The target was HNS binding protein, with the sequence: MTFAEELRQIAKESQDKVANDFISIFRKVAIAAAENGKDAVNMAVSEKEYEEGNRAKISEFLRAEKFTSFTWNYDWQESKPMLYVKF

The starting binder was a nanobody (VHH), numbered sequentially along its chain: EVQLLESGGGEVQPGGSLRLSCAASGFTFSDYPMSWYRQAPGKQREWVSTIDEGGLTYYAESVKGRFTISRDNAKNTLYLQMSSLRAEDTAVYYCAKEPKSGSPFGYEDEDYWGQGTLVTVKP

All structures, and whether each edit helped or harmed binding, were predicted by computation and not measured.

The first design carried P104I in CDR3 and outperformed the starting nanobody in silico. Pro104 had only grazed target Asn20, whereas Ile104 lay lightly against target Asn20, Ile23 and Phe61. Elsewhere, binder Tyr58 gained a hydrogen bond to the backbone of target Ala44, and binder Thr50 lost its packing against target Ile25. Replacing proline frees the backbone as well as changing the side chain, so the benefit may have come from a small adjustment of the loop and the pose. This design became the template, the running best on which further edits were made.

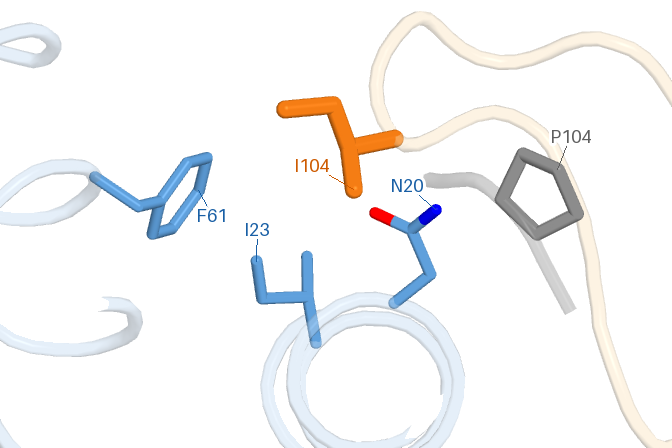
P104I is shown with the old binder laid onto the new pose, the old side chain in gray, the new one in orange, and target Asn20, Ile23 and Phe61 in blue. Throughout, dashed lines are the polar contacts of just the one model drawn; the text counts only contacts that most of the models share.

Editing the same position again, I104S, left the score about level with the template. The small, polar serine kept none of the light contacts of Ile104, although binder Ser101 now rested against target Lys17. The hydrophobic contacts of isoleucine therefore seemed dispensable, and the earlier gain may have owed more to the removal of proline. Ile104 was retained.

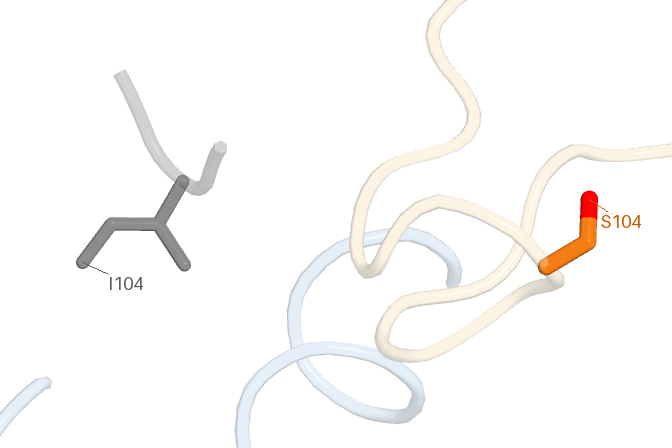
I104S is shown with the old binder laid onto the new pose and no target residue near enough to draw.

G106D, also in CDR3, was computed to be unfavorable. Neither glycine nor aspartate made steady contact with the target, and binder Thr50 regained its packing against target Ile25, so the contacts did not explain the loss. Glycine can adopt backbone angles that are costly for other residues, and the loop may have relied on that freedom. The edit was dropped.

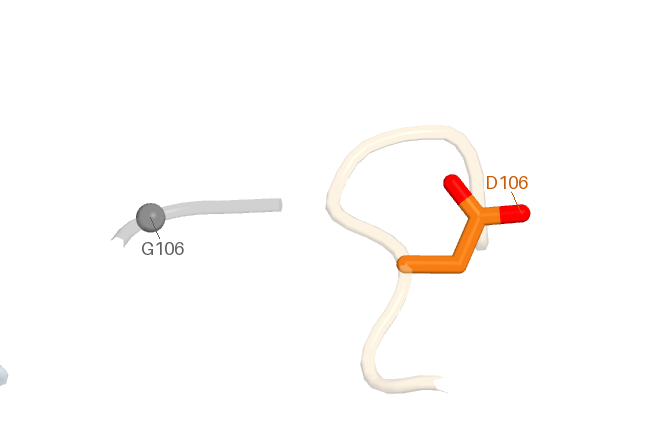
G106D is shown with the old binder superposed on the new pose and no target residue within drawing range.

A design combining L56G in CDR2 with I104S underperformed the template by a wide margin in silico. Leu56 had packed against target Ala44, Val45 and Ser46, and Ile104 had brushed target Asn20, Ile23 and Phe61. The edited binder could not be placed on the target with confidence. Because I104S alone had made little difference, the likelier cause was L56G, which removed a whole packing side chain and may also have loosened CDR2. Neither edit was kept.

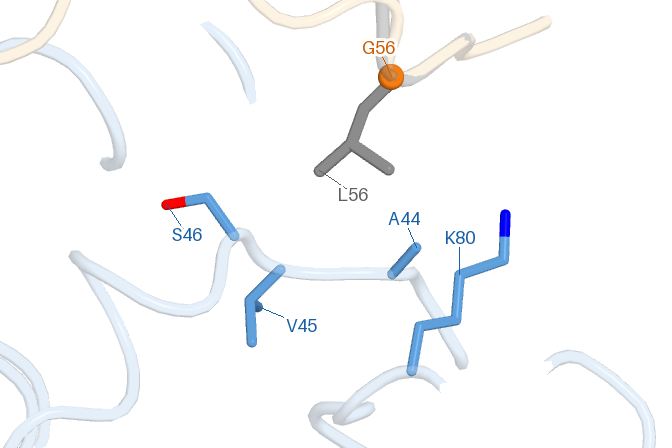
L56G is shown laid onto the template's pose, beside target Ala44, Val45, Ser46 and Lys80.

The CDR2 edit D52K gave a design that was superior by the score. Asp52 had made only marginal contact with target Ile25, while Lys52 packed against that residue and formed a salt bridge with target Glu49. Lysine plausibly suited the site in both of its parts, with a methylene chain to cover a hydrophobic residue on the helix and a terminal amine to reach the carboxylate. The short, negative aspartate could do neither well. The template now carried P104I and D52K.

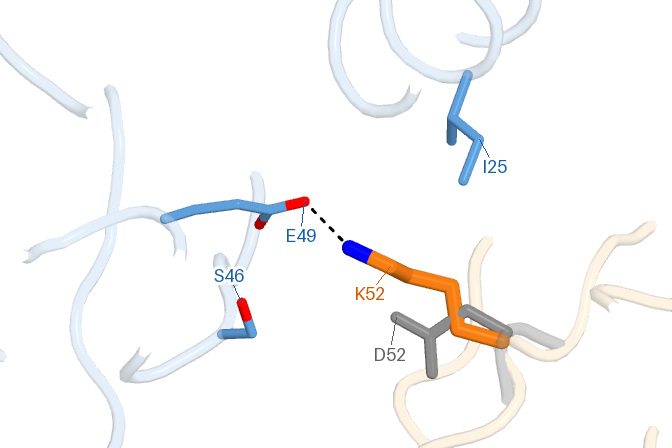
D52K is shown with target Ile25, Ser46 and Glu49.

E98Y in CDR3 was computed to be strongly unfavorable. Glu98 had formed a salt bridge with target Lys28, and with tyrosine in its place no reliable pose emerged. A neutral aromatic ring cannot supply the same charge pairing and needs more room, so either lost attraction or crowding could have been responsible. The template kept Glu98.

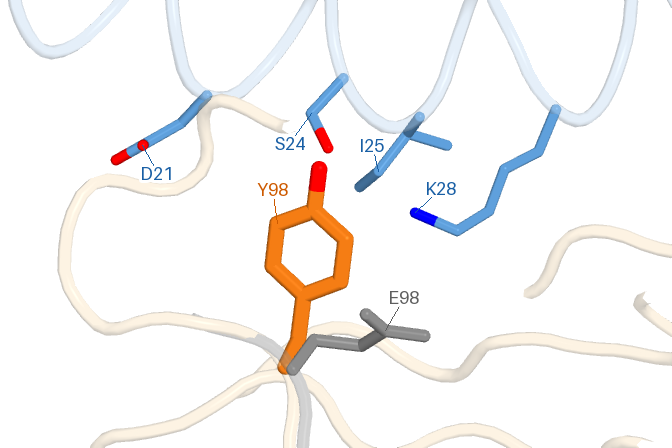
E98Y is shown laid onto the template's pose, with target Asp21, Ser24, Ile25 and Lys28.

With T50H in CDR2, the design was far inferior by the score. Thr50 had been in only slight contact with target Ile25 and Lys28, yet the histidine design had no dependable binding mode. A light contact need not mean spare room: the imidazole ring was probably too large for the space that threonine occupied beside the target helix. Thr50 stayed in place.

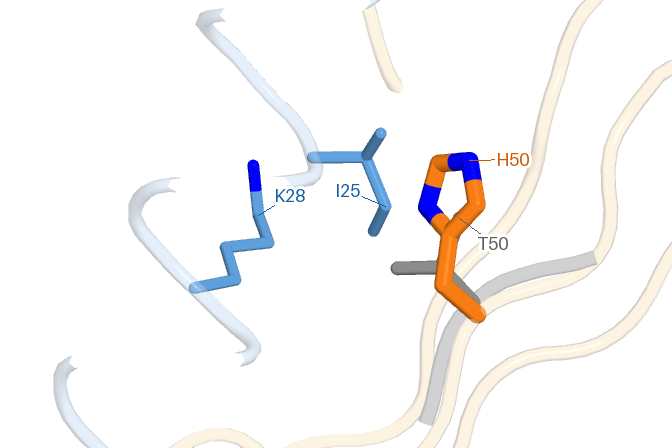
T50H is shown with target Ile25 and Lys28.

K52A and L56E, made together in CDR2, greatly underperformed the template in silico. Lys52 had engaged target Ile25 and Glu49, and Leu56 had lain against target Ala44, Val45, Ser46 and Lys80. The new pose was too uncertain for contacts to be assigned. Alanine could not preserve the salt bridge, and glutamate put a charge where a nonpolar side chain had packed, but their shares of the loss could not be separated. Both edits were discarded.

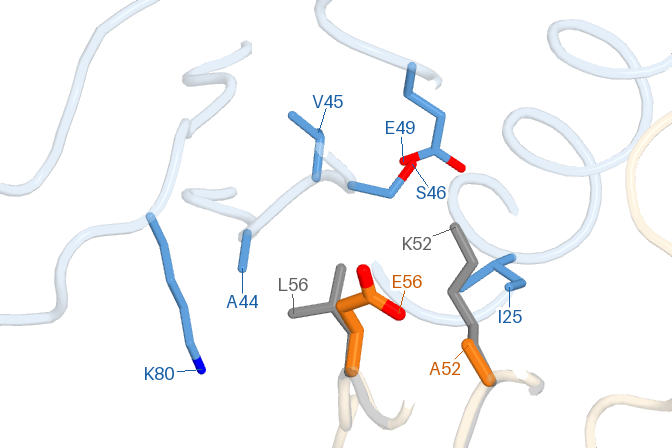
L56E and K52A are shown laid onto the template's pose, with target Ile25, Ala44, Val45, Ser46, Glu49 and Lys80.

L56R on its own was also computed to be highly unfavorable. The packing of leucine against target Ala44, Val45, Ser46 and Lys80 gave way to a complex that could not be modelled confidently. Arginine has a nonpolar stem, but it ends in a charged group that is costly to bury and might be repelled by target Lys80. The template was unchanged.

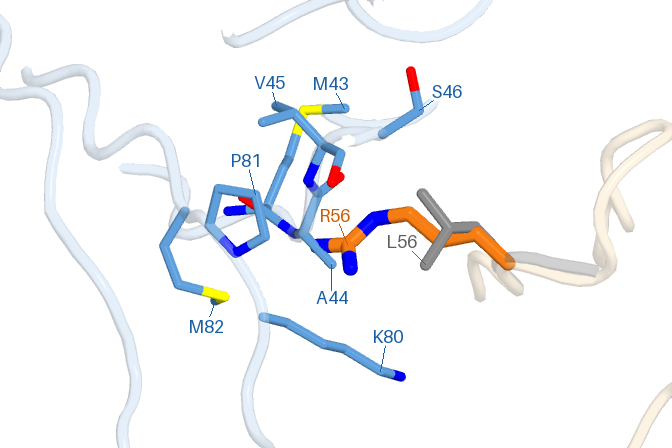
L56R is shown laid onto the template's pose, among target Met43 to Ser46 and Lys80 to Met82.

The CDR3 edit G102Y was computed to be roughly neutral. Gly102 had skimmed target Lys17 and Asn20, and Tyr102 found no stable partner. The ring presumably pointed away from the interface, where added bulk would neither help nor obstruct. The edit was not carried forward.

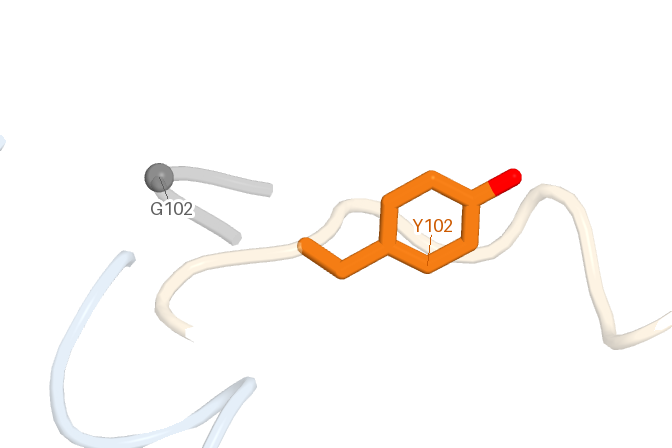
G102Y is shown with the old binder laid onto the new pose and no target residue close enough to include.

The design carrying L56H was markedly inferior by the score. Where leucine had fitted against target Ala44, Val45, Ser46 and Lys80, histidine yielded no trustworthy pose. The two side chains are broadly similar in size, which suggested that a flat, polar ring could not stand in for a branched hydrocarbon on this surface. Leu56 was retained.

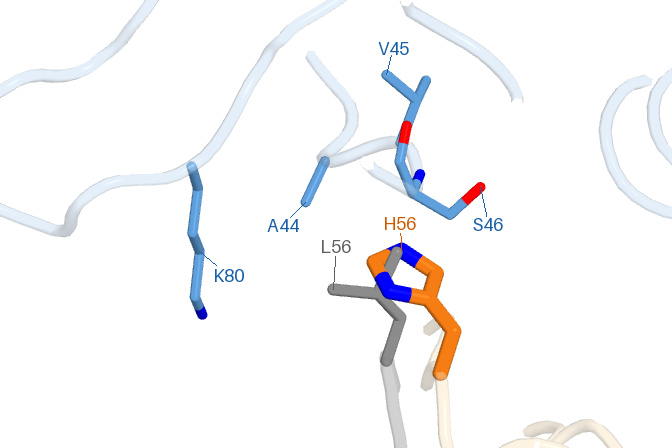
L56H is shown with target Ala44, Val45, Ser46 and Lys80.

S35N in CDR1 and Y107E in CDR3, introduced together, outperformed the template in silico. Ser35 had made no steady contact, whereas Asn35 just reached target Lys28. Binder position 107 had no lasting contact as either tyrosine or glutamate. Elsewhere, binder Pro33 came to pack against target Ile25, and binder Glu98 gained a hydrogen bond to target Ser24. These changes suggested closer seating against the helix, although neither edit was tested alone and neither could be given the credit. Both joined P104I and D52K in the template.

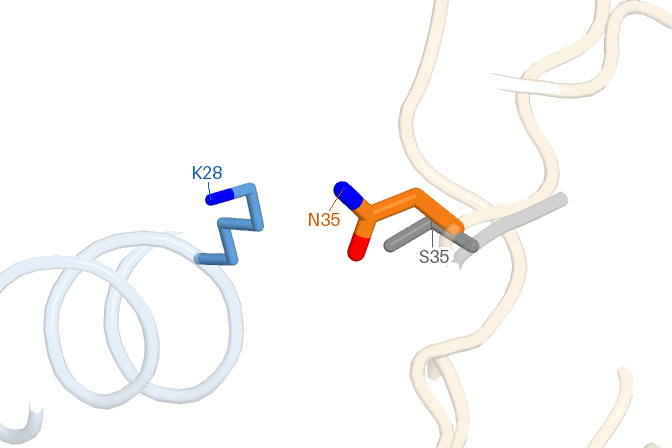
S35N is shown with target Lys28.

On this template, L56N was computed to be very unfavorable. Asn56 formed a hydrogen bond to the backbone of target Val45, in place of the packing of leucine against target Ala44, Val45 and Ser46. Binder Pro33 also lost its packing against target Ile25, and binder Glu98 its hydrogen bond to target Ser24. The new polar contact apparently did not repay the lost packing, and the disturbance seemed to extend to the other loops. The edit was rejected.

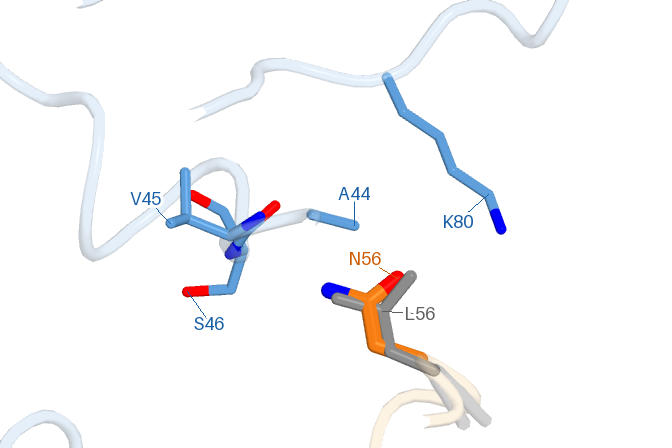
L56N is shown with target Ala44, Val45, Ser46 and Lys80.

L56D likewise underperformed severely in silico. Of the target stretch from Ala44 to Ser46 that leucine had covered, aspartate only grazed Ser46. Binder Pro33 and Lys52 both ceased to pack against target Ile25, and the salt bridge from Lys52 to target Glu49 disappeared. A short, strongly hydrated side chain probably could not hold CDR2 against this surface, to the cost of neighboring contacts. The template remained as it was.

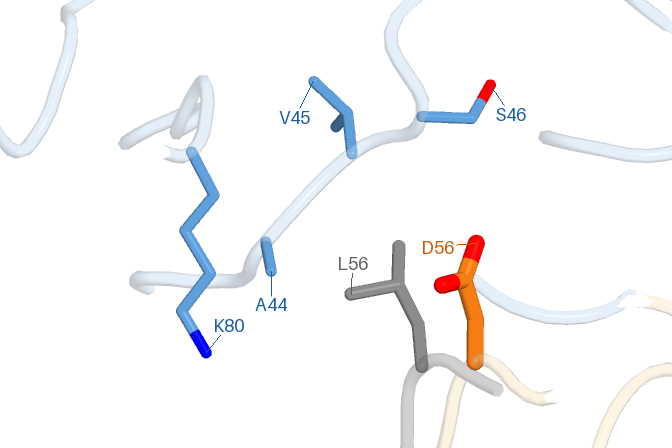
L56D is shown with target Ala44, Val45, Ser46 and Lys80.

By the score, the L56K design was far inferior to the template. No well-defined pose replaced the one in which leucine had rested on target Ala44, Val45 and Ser46. Since acidic, basic and neutral polar residues had all fared poorly here, the loss of a well-fitting nonpolar side chain was a better explanation than the sign of any charge. Leu56 was again kept.

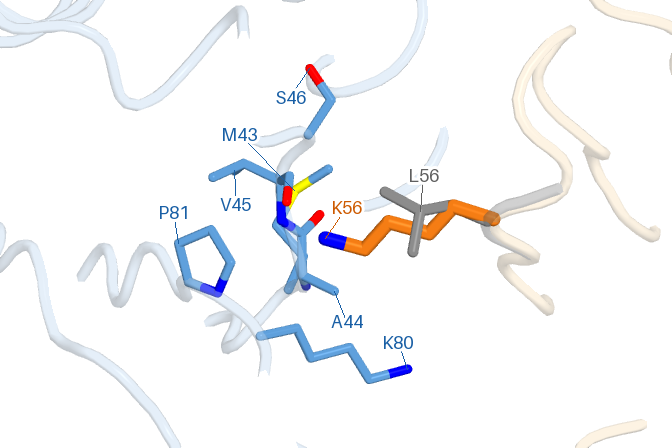
L56K is shown laid onto the template's pose, with target Met43 to Ser46, Lys80 and Pro81.

P33A in CDR1 performed about as well as the template in silico. Pro33 had packed against target Ile25, which the smaller alanine touched only lightly. That packing thus appeared to contribute little, perhaps because binder Thr50, Lys52 and Tyr58 also covered Ile25. With no advantage to the edit, Pro33 was retained.

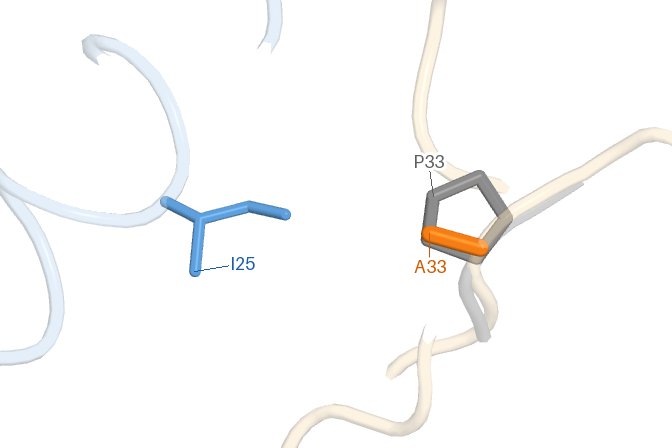
P33A is shown with target Ile25.

The best design of the series carried S35N, D52K, P104I and Y107E. It was far superior to the starting nanobody by the score, and its interface was predicted with confidence. Its sequence was: EVQLLESGGGEVQPGGSLRLSCAASGFTFSDYPMNWYRQAPGKQREWVSTIKEGGLTYYAESVKGRFTISRDNAKNTLYLQMSSLRAEDTAVYYCAKEPKSGSIFGEEDEDYWGQGTLVTVKP

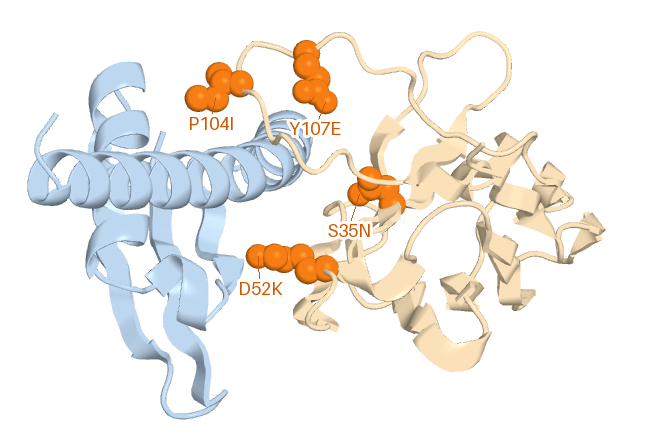
The whole final complex is shown with the target in pale blue, the binder in pale orange, and the side chains that differ from the start as orange spheres.

Overall, the predictions favored a binder that covered the target's nonpolar surface and paired with the charges beside it. Binder position 56 called for leucine against target Ala44, Val45 and Ser46, although no other aliphatic residue was tried. Position 98 was best served by glutamate, which paired with target Lys28 and hydrogen-bonded to target Ser24. Position 52 favored a long, basic side chain that could cross target Ile25 and reach target Glu49, and position 50 favored compact threonine over histidine.

The rest of the modelled interface came largely from residues that were never edited, so their importance was untested. Binder Trp47, in the framework, lay against target Lys28, Val29 and Ala32. Binder Tyr58 covered target Ile25, Val29 and Met43 while bonding to the backbone of target Ala44, and binder Glu61 met target Asn36 and Lys38.

At the margins of the binder's interface, the predictions favored replacing Pro104 and adopting Asn35 and Glu107 as a pair, and they were largely indifferent to I104S, G102Y and P33A. They argued against glycine or a polar or charged residue at 56, tyrosine in place of the acid at 98, a bulky ring at 50, and aspartate in place of Gly106.